An aspartate on a helix, its negative charge flanked by an isoleucine and a valine, marks this site on a glycosyltransferase family 2 protein from Citrobacter. The binder is an antibody Fv. Every structure and outcome here is a computational prediction, and nothing comes from an assay.

Target: MDTPFLLSVIIPCYNCQDYIYECLQSVSSQIDDSVEIIVINDGSTDNSLKEIELFISENKNKSIKLITQTNQGVSAARNTGIDVCSGKYLAFLDGDDLWDSTFWEKINPTLVMLPTY

Starting design: VH: EVQLQESGPSLVKPSQTLSLTCSVTGDSITRFAWSWIRKFPGNKLEYMGYISRRGRTHYHPSLKSRISITRDTSKNQYYLQLNSVTTEDTATYYCARFLRFYWGQGTSVTVSS VL: DIVLTQSPATLSVTPGDSVSLSCRASQSISISLHWYQQKSHESPRLLIKYADILASGIPSRFSGSGSGTDFTLSINSVETEDFGMYFCQQDDALSLTFGGGTKLEIK

Co-folded model of the target and the binder:
Amino acid sequence: MDTPFLLSVIIPCYNCQDYIYECLQSVSSQIDDSVEIIVINDGSTDNSLKEIELFISENKNKSIKLITQTNQGVSAARNTGIDVCSGKYLAFLDGDDLWDSTFWEKINPTLVMLPTY
Amino acid sequence: EVQLQESGPSLVKPSQTLSLTCSVTGDSITRFAWSWIRKFPGNKLEYMGYISRRGRTHYHPSLKSRISITRDTSKNQYYLQLNSVTTEDTATYYCARFLRFYWGQGTSVTVSS
Amino acid sequence: DIVLTQSPATLSVTPGDSVSLSCRASQSISISLHWYQQKSHESPRLLIKYADILASGIPSRFSGSGSGTDFTLSINSVETEDFGMYFCQQDDALSLTFGGGTKLEIK
Repeated sequence: MDTPFLLSVIIPCYNCQDYIYECLQSVSSQIDDSVEIIVINDGSTDNSLKEIELFISENKNKSIKLITQTNQGVSAARNTGIDVCSGKYLAFLDGDDLWDSTFWEKINPTLVMLPTY
Repeated sequence: EVQLQESGPSLVKPSQTLSLTCSVTGDSITRFAWSWIRKFPGNKLEYMGYISRRGRTHYHPSLKSRISITRDTSKNQYYLQLNSVTTEDTATYYCARFLRFYWGQGTSVTVSS
Repeated sequence: DIVLTQSPATLSVTPGDSVSLSCRASQSISISLHWYQQKSHESPRLLIKYADILASGIPSRFSGSGSGTDFTLSINSVETEDFGMYFCQQDDALSLTFGGGTKLEIK
């Protein structure tokens, strides 16, 4: 599986057990094979990790990376995501937030049309 | 298709520095993180470290005092330097794309007097 | 360091047999356990990611299971091309380590 990605969606998660599954679903339900999801579990002490595991088990056809780290804060978690991602473009989504249902529909044409450097 | 090829000496004397090159084709090395992994005689694999898309490095703690991973984006290459080698550094060295690894062919290095 | 212990070290089987390979982690790594195959004179090839997800192009006779500390790679009806080394690898907390390997060989 060595497909180039257009977009990496970096999702830091710290103690978001009530939100993270819906957050991940809001991305996965819209995207195609050109998008990867990068989840950074920033040392959660609640059931966040269990919810992420469930999501991955139910979405085996999506390109998902899960990295767990000791809690270092959202900026450190985002930097971890940047270091491990492979998309041409990056987007950040906090683990307690959602993509609007038309987000990918709106952004995808723009990303495809951007000039290369 | 991304392709990785290791190159460097097959024999290095103890106390010298081992220097290896990984040549990457098929995409820019600034799009991925890149790692070095070695396989010892007896089939033990050791993860050595990586260089991130932004050029930041992360090393296995046991190697931290001796290892350096660098890159040259204009040549699309990244490098391993391992200082003060001993015979215990004899291994096959692989370059690989971090995280879930797309491996090069490997290059065998013997450390011997 | 998270230590991965693979057993058995060597497994001798006849083509057509079904086998299970074990990998045990010294502490919980959740589902961050991946399996690789390395045949003679080849580079390692990813078989299973996140304990039970088959990598692209890998035959369905391979499967994985487990979470936490105990993981299993299963091969249903071993084929002659399956002989070689099998490694587990974890990347929990970016502290990447490999297991010691299981050699799958013809009986």

Numbering runs sequentially along each chain, not by an antibody scheme. That aspartate is target D83, and heavy-chain CDR-H2 gathers around it. The light chain lies across the target's I64–T68 strand and the helix bearing L49, E53 and I56. Each design is compared with the working design, the best so far.

Could you tell me whether heavy-chain R31→Q + F98→V + light-chain I31→V improves affinity? No, predicted affinity drops sharply. R31 hydrogen-bonded to the backbone of target F5 and S86, F98 rested on target V84, and I31 on target E53 and I56. All three side chains shorten, but the complex can no longer be modelled reliably, so the blame can't be divided.

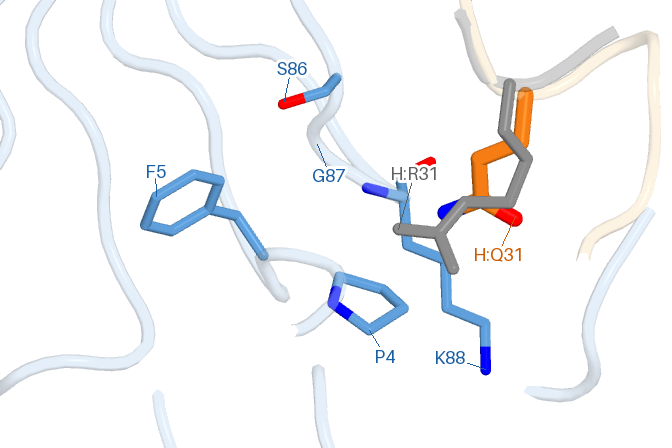
Heavy-chain R31→Q near target F5, S86 and K88, with the old side chain gray, the new one orange and target residues blue. In every panel, a dashed line is a polar contact in that particular model; the text goes by what most predictions agree on, which may be fewer bonds.

Would light-chain D91→T + D92→Y + A93→T make the binder better? Probably, yes, and this becomes the working design. In CDR-L3, D92 only grazed target T68. Y92 lies against target L49 and T68 and takes over the backbone hydrogen bond to T68 from position 93, while the threonines make only glancing contact. An aromatic ring plausibly suits that leucine better than a charge, though the three replacements share the credit.

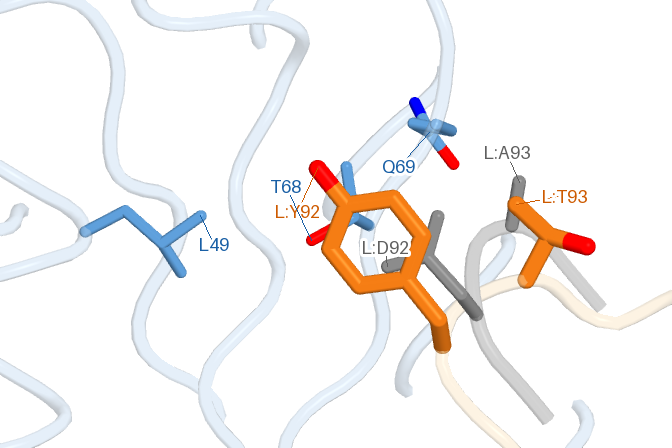
Light-chain D92→Y + A93→T beside target L49, T68 and Q69.

Plainly put, does heavy-chain R53→Q help or harm binding? Neither, really, in the model. Glutamine keeps the contact with target C85 but gives up arginine's hydrogen bonds to the backbone of C85 and G87. Heavy-chain Y50 gains one to target D83, which may compensate. The working design keeps R53.

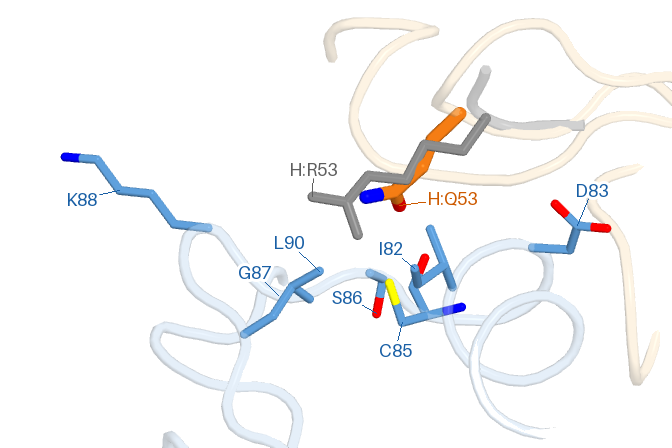
Heavy-chain R53→Q among target D83, C85 and G87.

Is the light-chain I53→Y + Y92→K variant going to bind worse? Yes, far worse by prediction, with no dependable placement on the target. I53 leaned on target K60, and Y92 covered target L49 and T68. Extra bulk at one position or a charge in place of the ring at the other could be responsible.

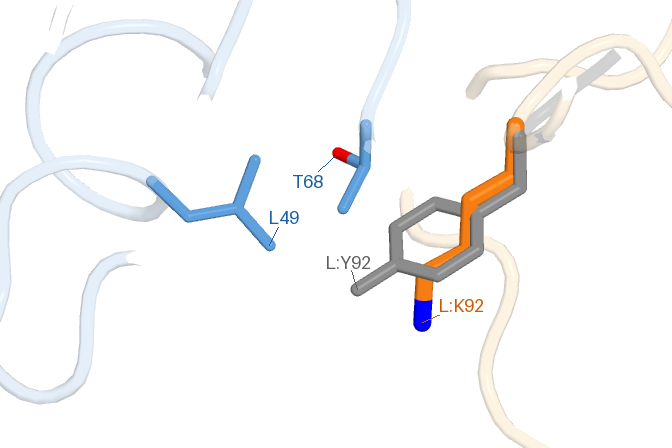
Light-chain Y92→K beside target L49 and T68.

Does heavy-chain R56→Q + light-chain I53→V make a better binder? No, it is predicted to be a worse one. In the working design R56 only brushes target D83, and glutamine loses even that. V53 still meets target K60, as isoleucine did. Losing a positive charge near D83 may matter, but such small contact changes explain little.

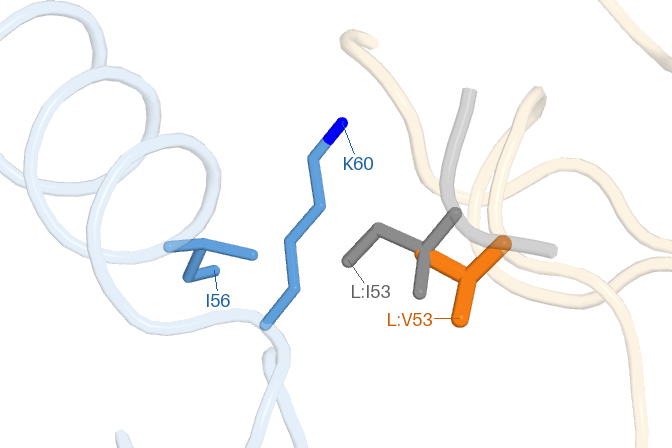
Light-chain I53→V near target I56 and K60.

Can you say whether light-chain Y50→P improves affinity? No, computed affinity falls steeply. Y50, in CDR-L2, hydrogen-bonded to the backbone of target L66, whereas proline makes no lasting contact. Light-chain S30 and I31 also lose contacts with target L49 and E53. Proline has no hydrogen-bond donor and constrains the backbone, so it may unsettle the neighbouring loop as well as releasing the strand.

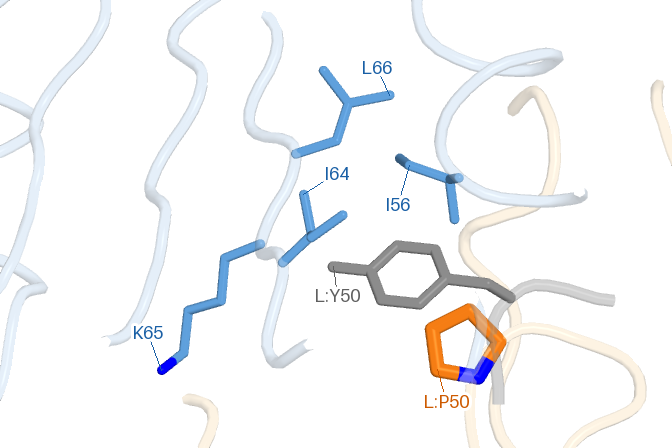
Light-chain Y50→P near target I56, K65 and L66.

Would heavy-chain R100→T + light-chain Y92→E make the binder better? Probably not; it looks worse. R100 sat close to the like charge of target K65, and threonine withdraws from the target. E92 keeps the backbone bond to target T68 and adds another hydrogen bond there, but leaves L49 uncovered. That lost nonpolar contact may outweigh the apparent gains.

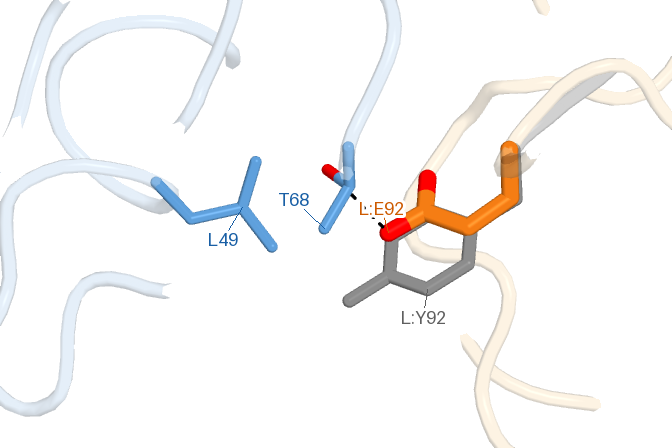
Light-chain Y92→E beside target L49 and T68.

Does heavy-chain R54→K + F98→I + light-chain I31→L help or harm? It harms predicted binding. K54 loses arginine's salt bridge to target D83 and hardly reaches I82. I98 comes away from target V84, and L31 keeps target E53 but not I56. Each replacement preserves charge or hydrophobicity yet sheds a contact, suggesting that shape and reach matter too.

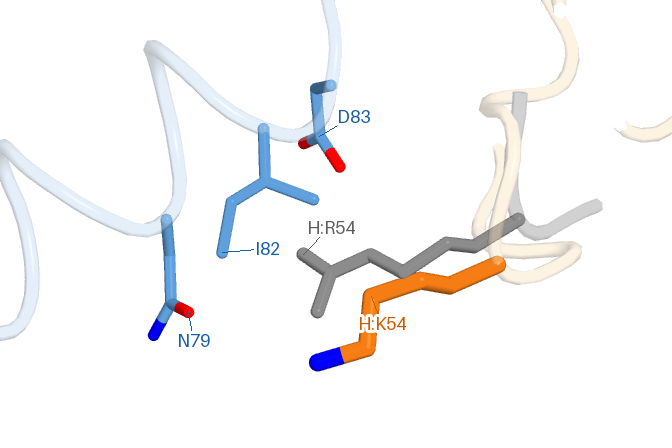
Heavy-chain R54→K near target N79, I82 and D83.

Will the heavy-chain R54→S + light-chain T93→E variant bind worse? No, about equally, the model says, so the working design stands. Serine gives up both the salt bridge to target D83 and the contact with I82, while E93 skims target T68 as threonine did. Heavy-chain Y102 picks up target M1. Unless something compensates, the R54 bridge is dispensable, which cautions against blaming it for the previous result.

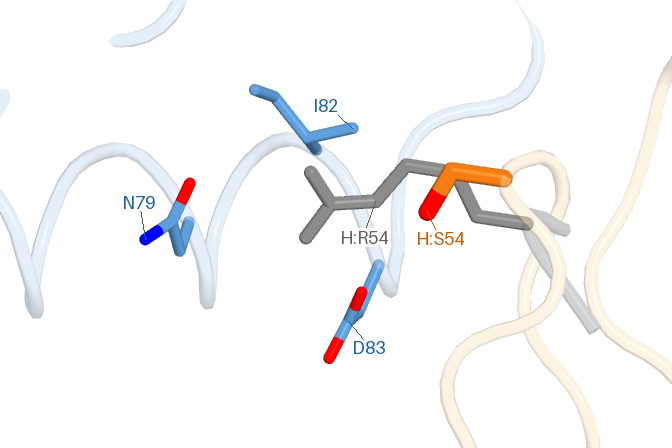
Heavy-chain R54→S near target N79, I82 and D83.

Does heavy-chain A33→S + light-chain I31→N + T91→I make a better binder? No, a worse one, as modelled. S33 turns a faint contact with target D83 into a hydrogen bond to its backbone, and position 91 stays marginal. But N31 loses target E53 and scarcely meets I56, and heavy-chain F98 leaves target V84. New polar bonds apparently fail to repay the lost packing.

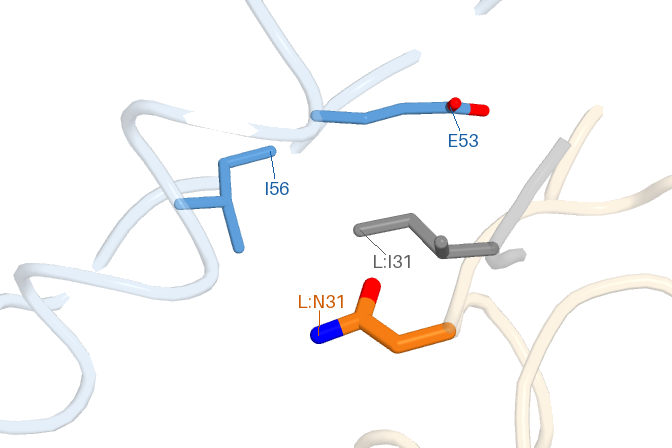
Light-chain I31→N near target E53 and I56.

Can you tell me whether heavy-chain F101→D improves affinity? Yes, predicted affinity improves, and the working design takes it on. F101 had no stable contact, whereas D101 hydrogen-bonds through its backbone to target D2. Heavy-chain L99 gains a backbone hydrogen bond to target K65, and R100 settles against that lysine. Since the new side chain itself makes none of these contacts, the benefit probably comes from reshaping CDR-H3.

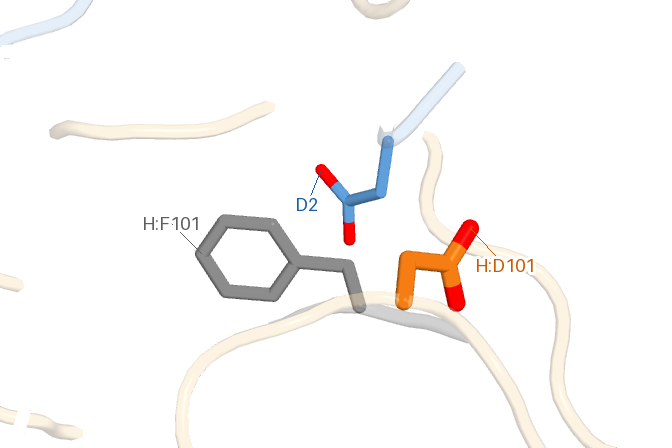
Heavy-chain F101→D near target D2.

Would light-chain Y92→D + T93→F make the binder better? Probably not; it looks much worse, and no trustworthy complex emerges. The ring that covered target L49 and T68 is gone, and a bulky one appears where threonine just skimmed T68. The starting design also had D92, so aspartate alone may not explain the collapse.

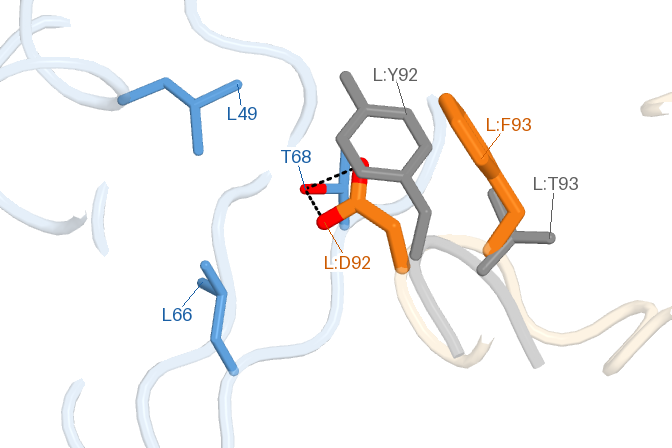
Light-chain Y92→D + T93→F near target L49, L66 and T68.

Put simply, does heavy-chain F32→Y + L99→Y help or harm? Neither, by prediction, and the pair is set aside. Y32 rests on target S86 as phenylalanine did. Y99 stays against target K65 but trades V84 for I67 and loses the backbone bond to K65. This looks like an exchange of contacts without net gain.

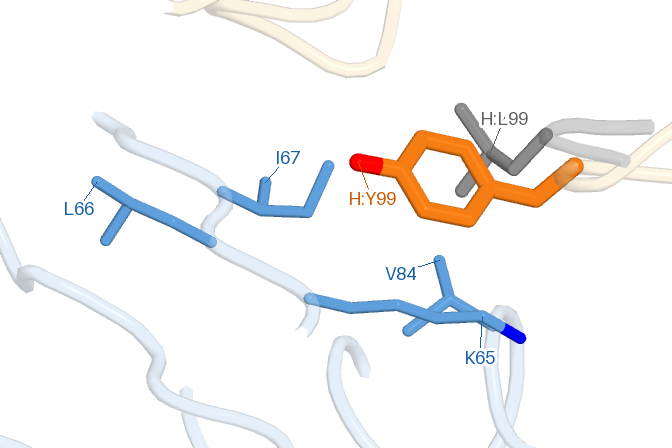
Heavy-chain L99→Y among target K65, I67 and V84.

Is the heavy-chain F32→Y + light-chain A55→L variant going to bind worse? No, it is expected to bind better, and it becomes the working design. Y32 again keeps target S86, and position 55 has no persistent contact before or after. Elsewhere, heavy-chain Y102 gains a hydrogen bond to target D2 and R100 no longer crowds target K65, though L99 loses its bond there. The effect seems indirect, and neither replacement is tested alone.

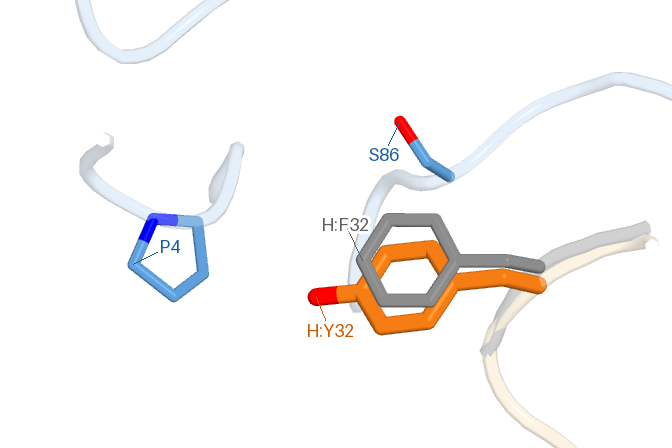
Heavy-chain F32→Y near target P4 and S86.

Does heavy-chain A33→M + S52→H + R53→N make a better binder? No, a far worse one in the prediction. M33 reaches target V84 and C85, but H52 swaps serine's hydrogen bond to target D83 for one to the I82 backbone. N53 loses all of arginine's contacts, and heavy-chain R54 lets go of target N79 and I82. Glutamine was tolerated at 53, so crowding by the larger residues at 33 and 52 may contribute.

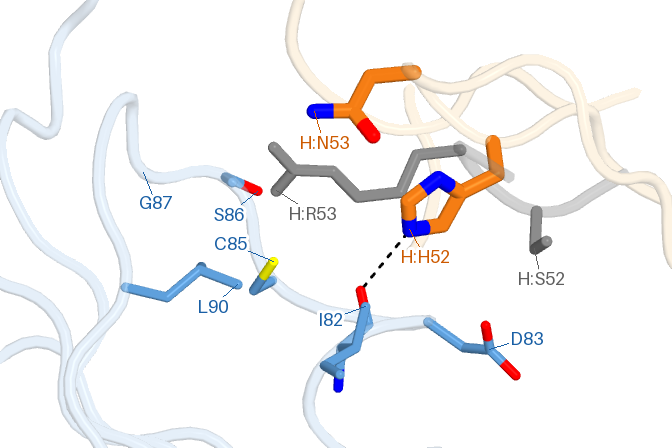
Heavy-chain S52→H + R53→N around target I82, D83, C85 and G87.

The best design overall carries heavy-chain F32→Y + F101→D and light-chain A55→L + D91→T + D92→Y + A93→T. It is predicted to bind far better than the start, with a confidently modelled interface.

Final design: VH: EVQLQESGPSLVKPSQTLSLTCSVTGDSITRYAWSWIRKFPGNKLEYMGYISRRGRTHYHPSLKSRISITRDTSKNQYYLQLNSVTTEDTATYYCARFLRDYWGQGTSVTVSS VL: DIVLTQSPATLSVTPGDSVSLSCRASQSISISLHWYQQKSHESPRLLIKYADILLSGIPSRFSGSGSGTDFTLSINSVETEDFGMYFCQQTYTLSLTFGGGTKLEIK

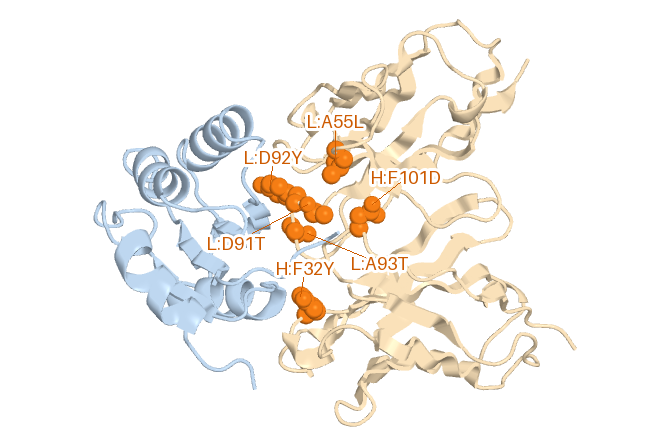
The final complex, with the target pale blue, the binder pale orange and side chains that differ from the start as orange spheres.

So what does this target want? On the light chain, the predictions favor tyrosine at 92 over target L49 and T68, tyrosine at 50 bonding to the target's L66 backbone, and isoleucine at 31 spanning target E53 and I56. On the heavy chain, they favor phenylalanine at 98 on target V84 and aspartate at 101, in a loop whose R97, R100 and Y102 engage target D2. Around target D83, the best design keeps a small hydrogen-bonding serine at heavy-chain 52 and arginines at 53, 54 and 56, although 53 and 54 can each change without a predicted cost.

The clearest thing to avoid is proline at light-chain 50. On the evidence of combined replacements only, the predictions also disfavor a charge at light-chain 92, substitutes for light-chain I31 or heavy-chain F98, and extra bulk around target D83.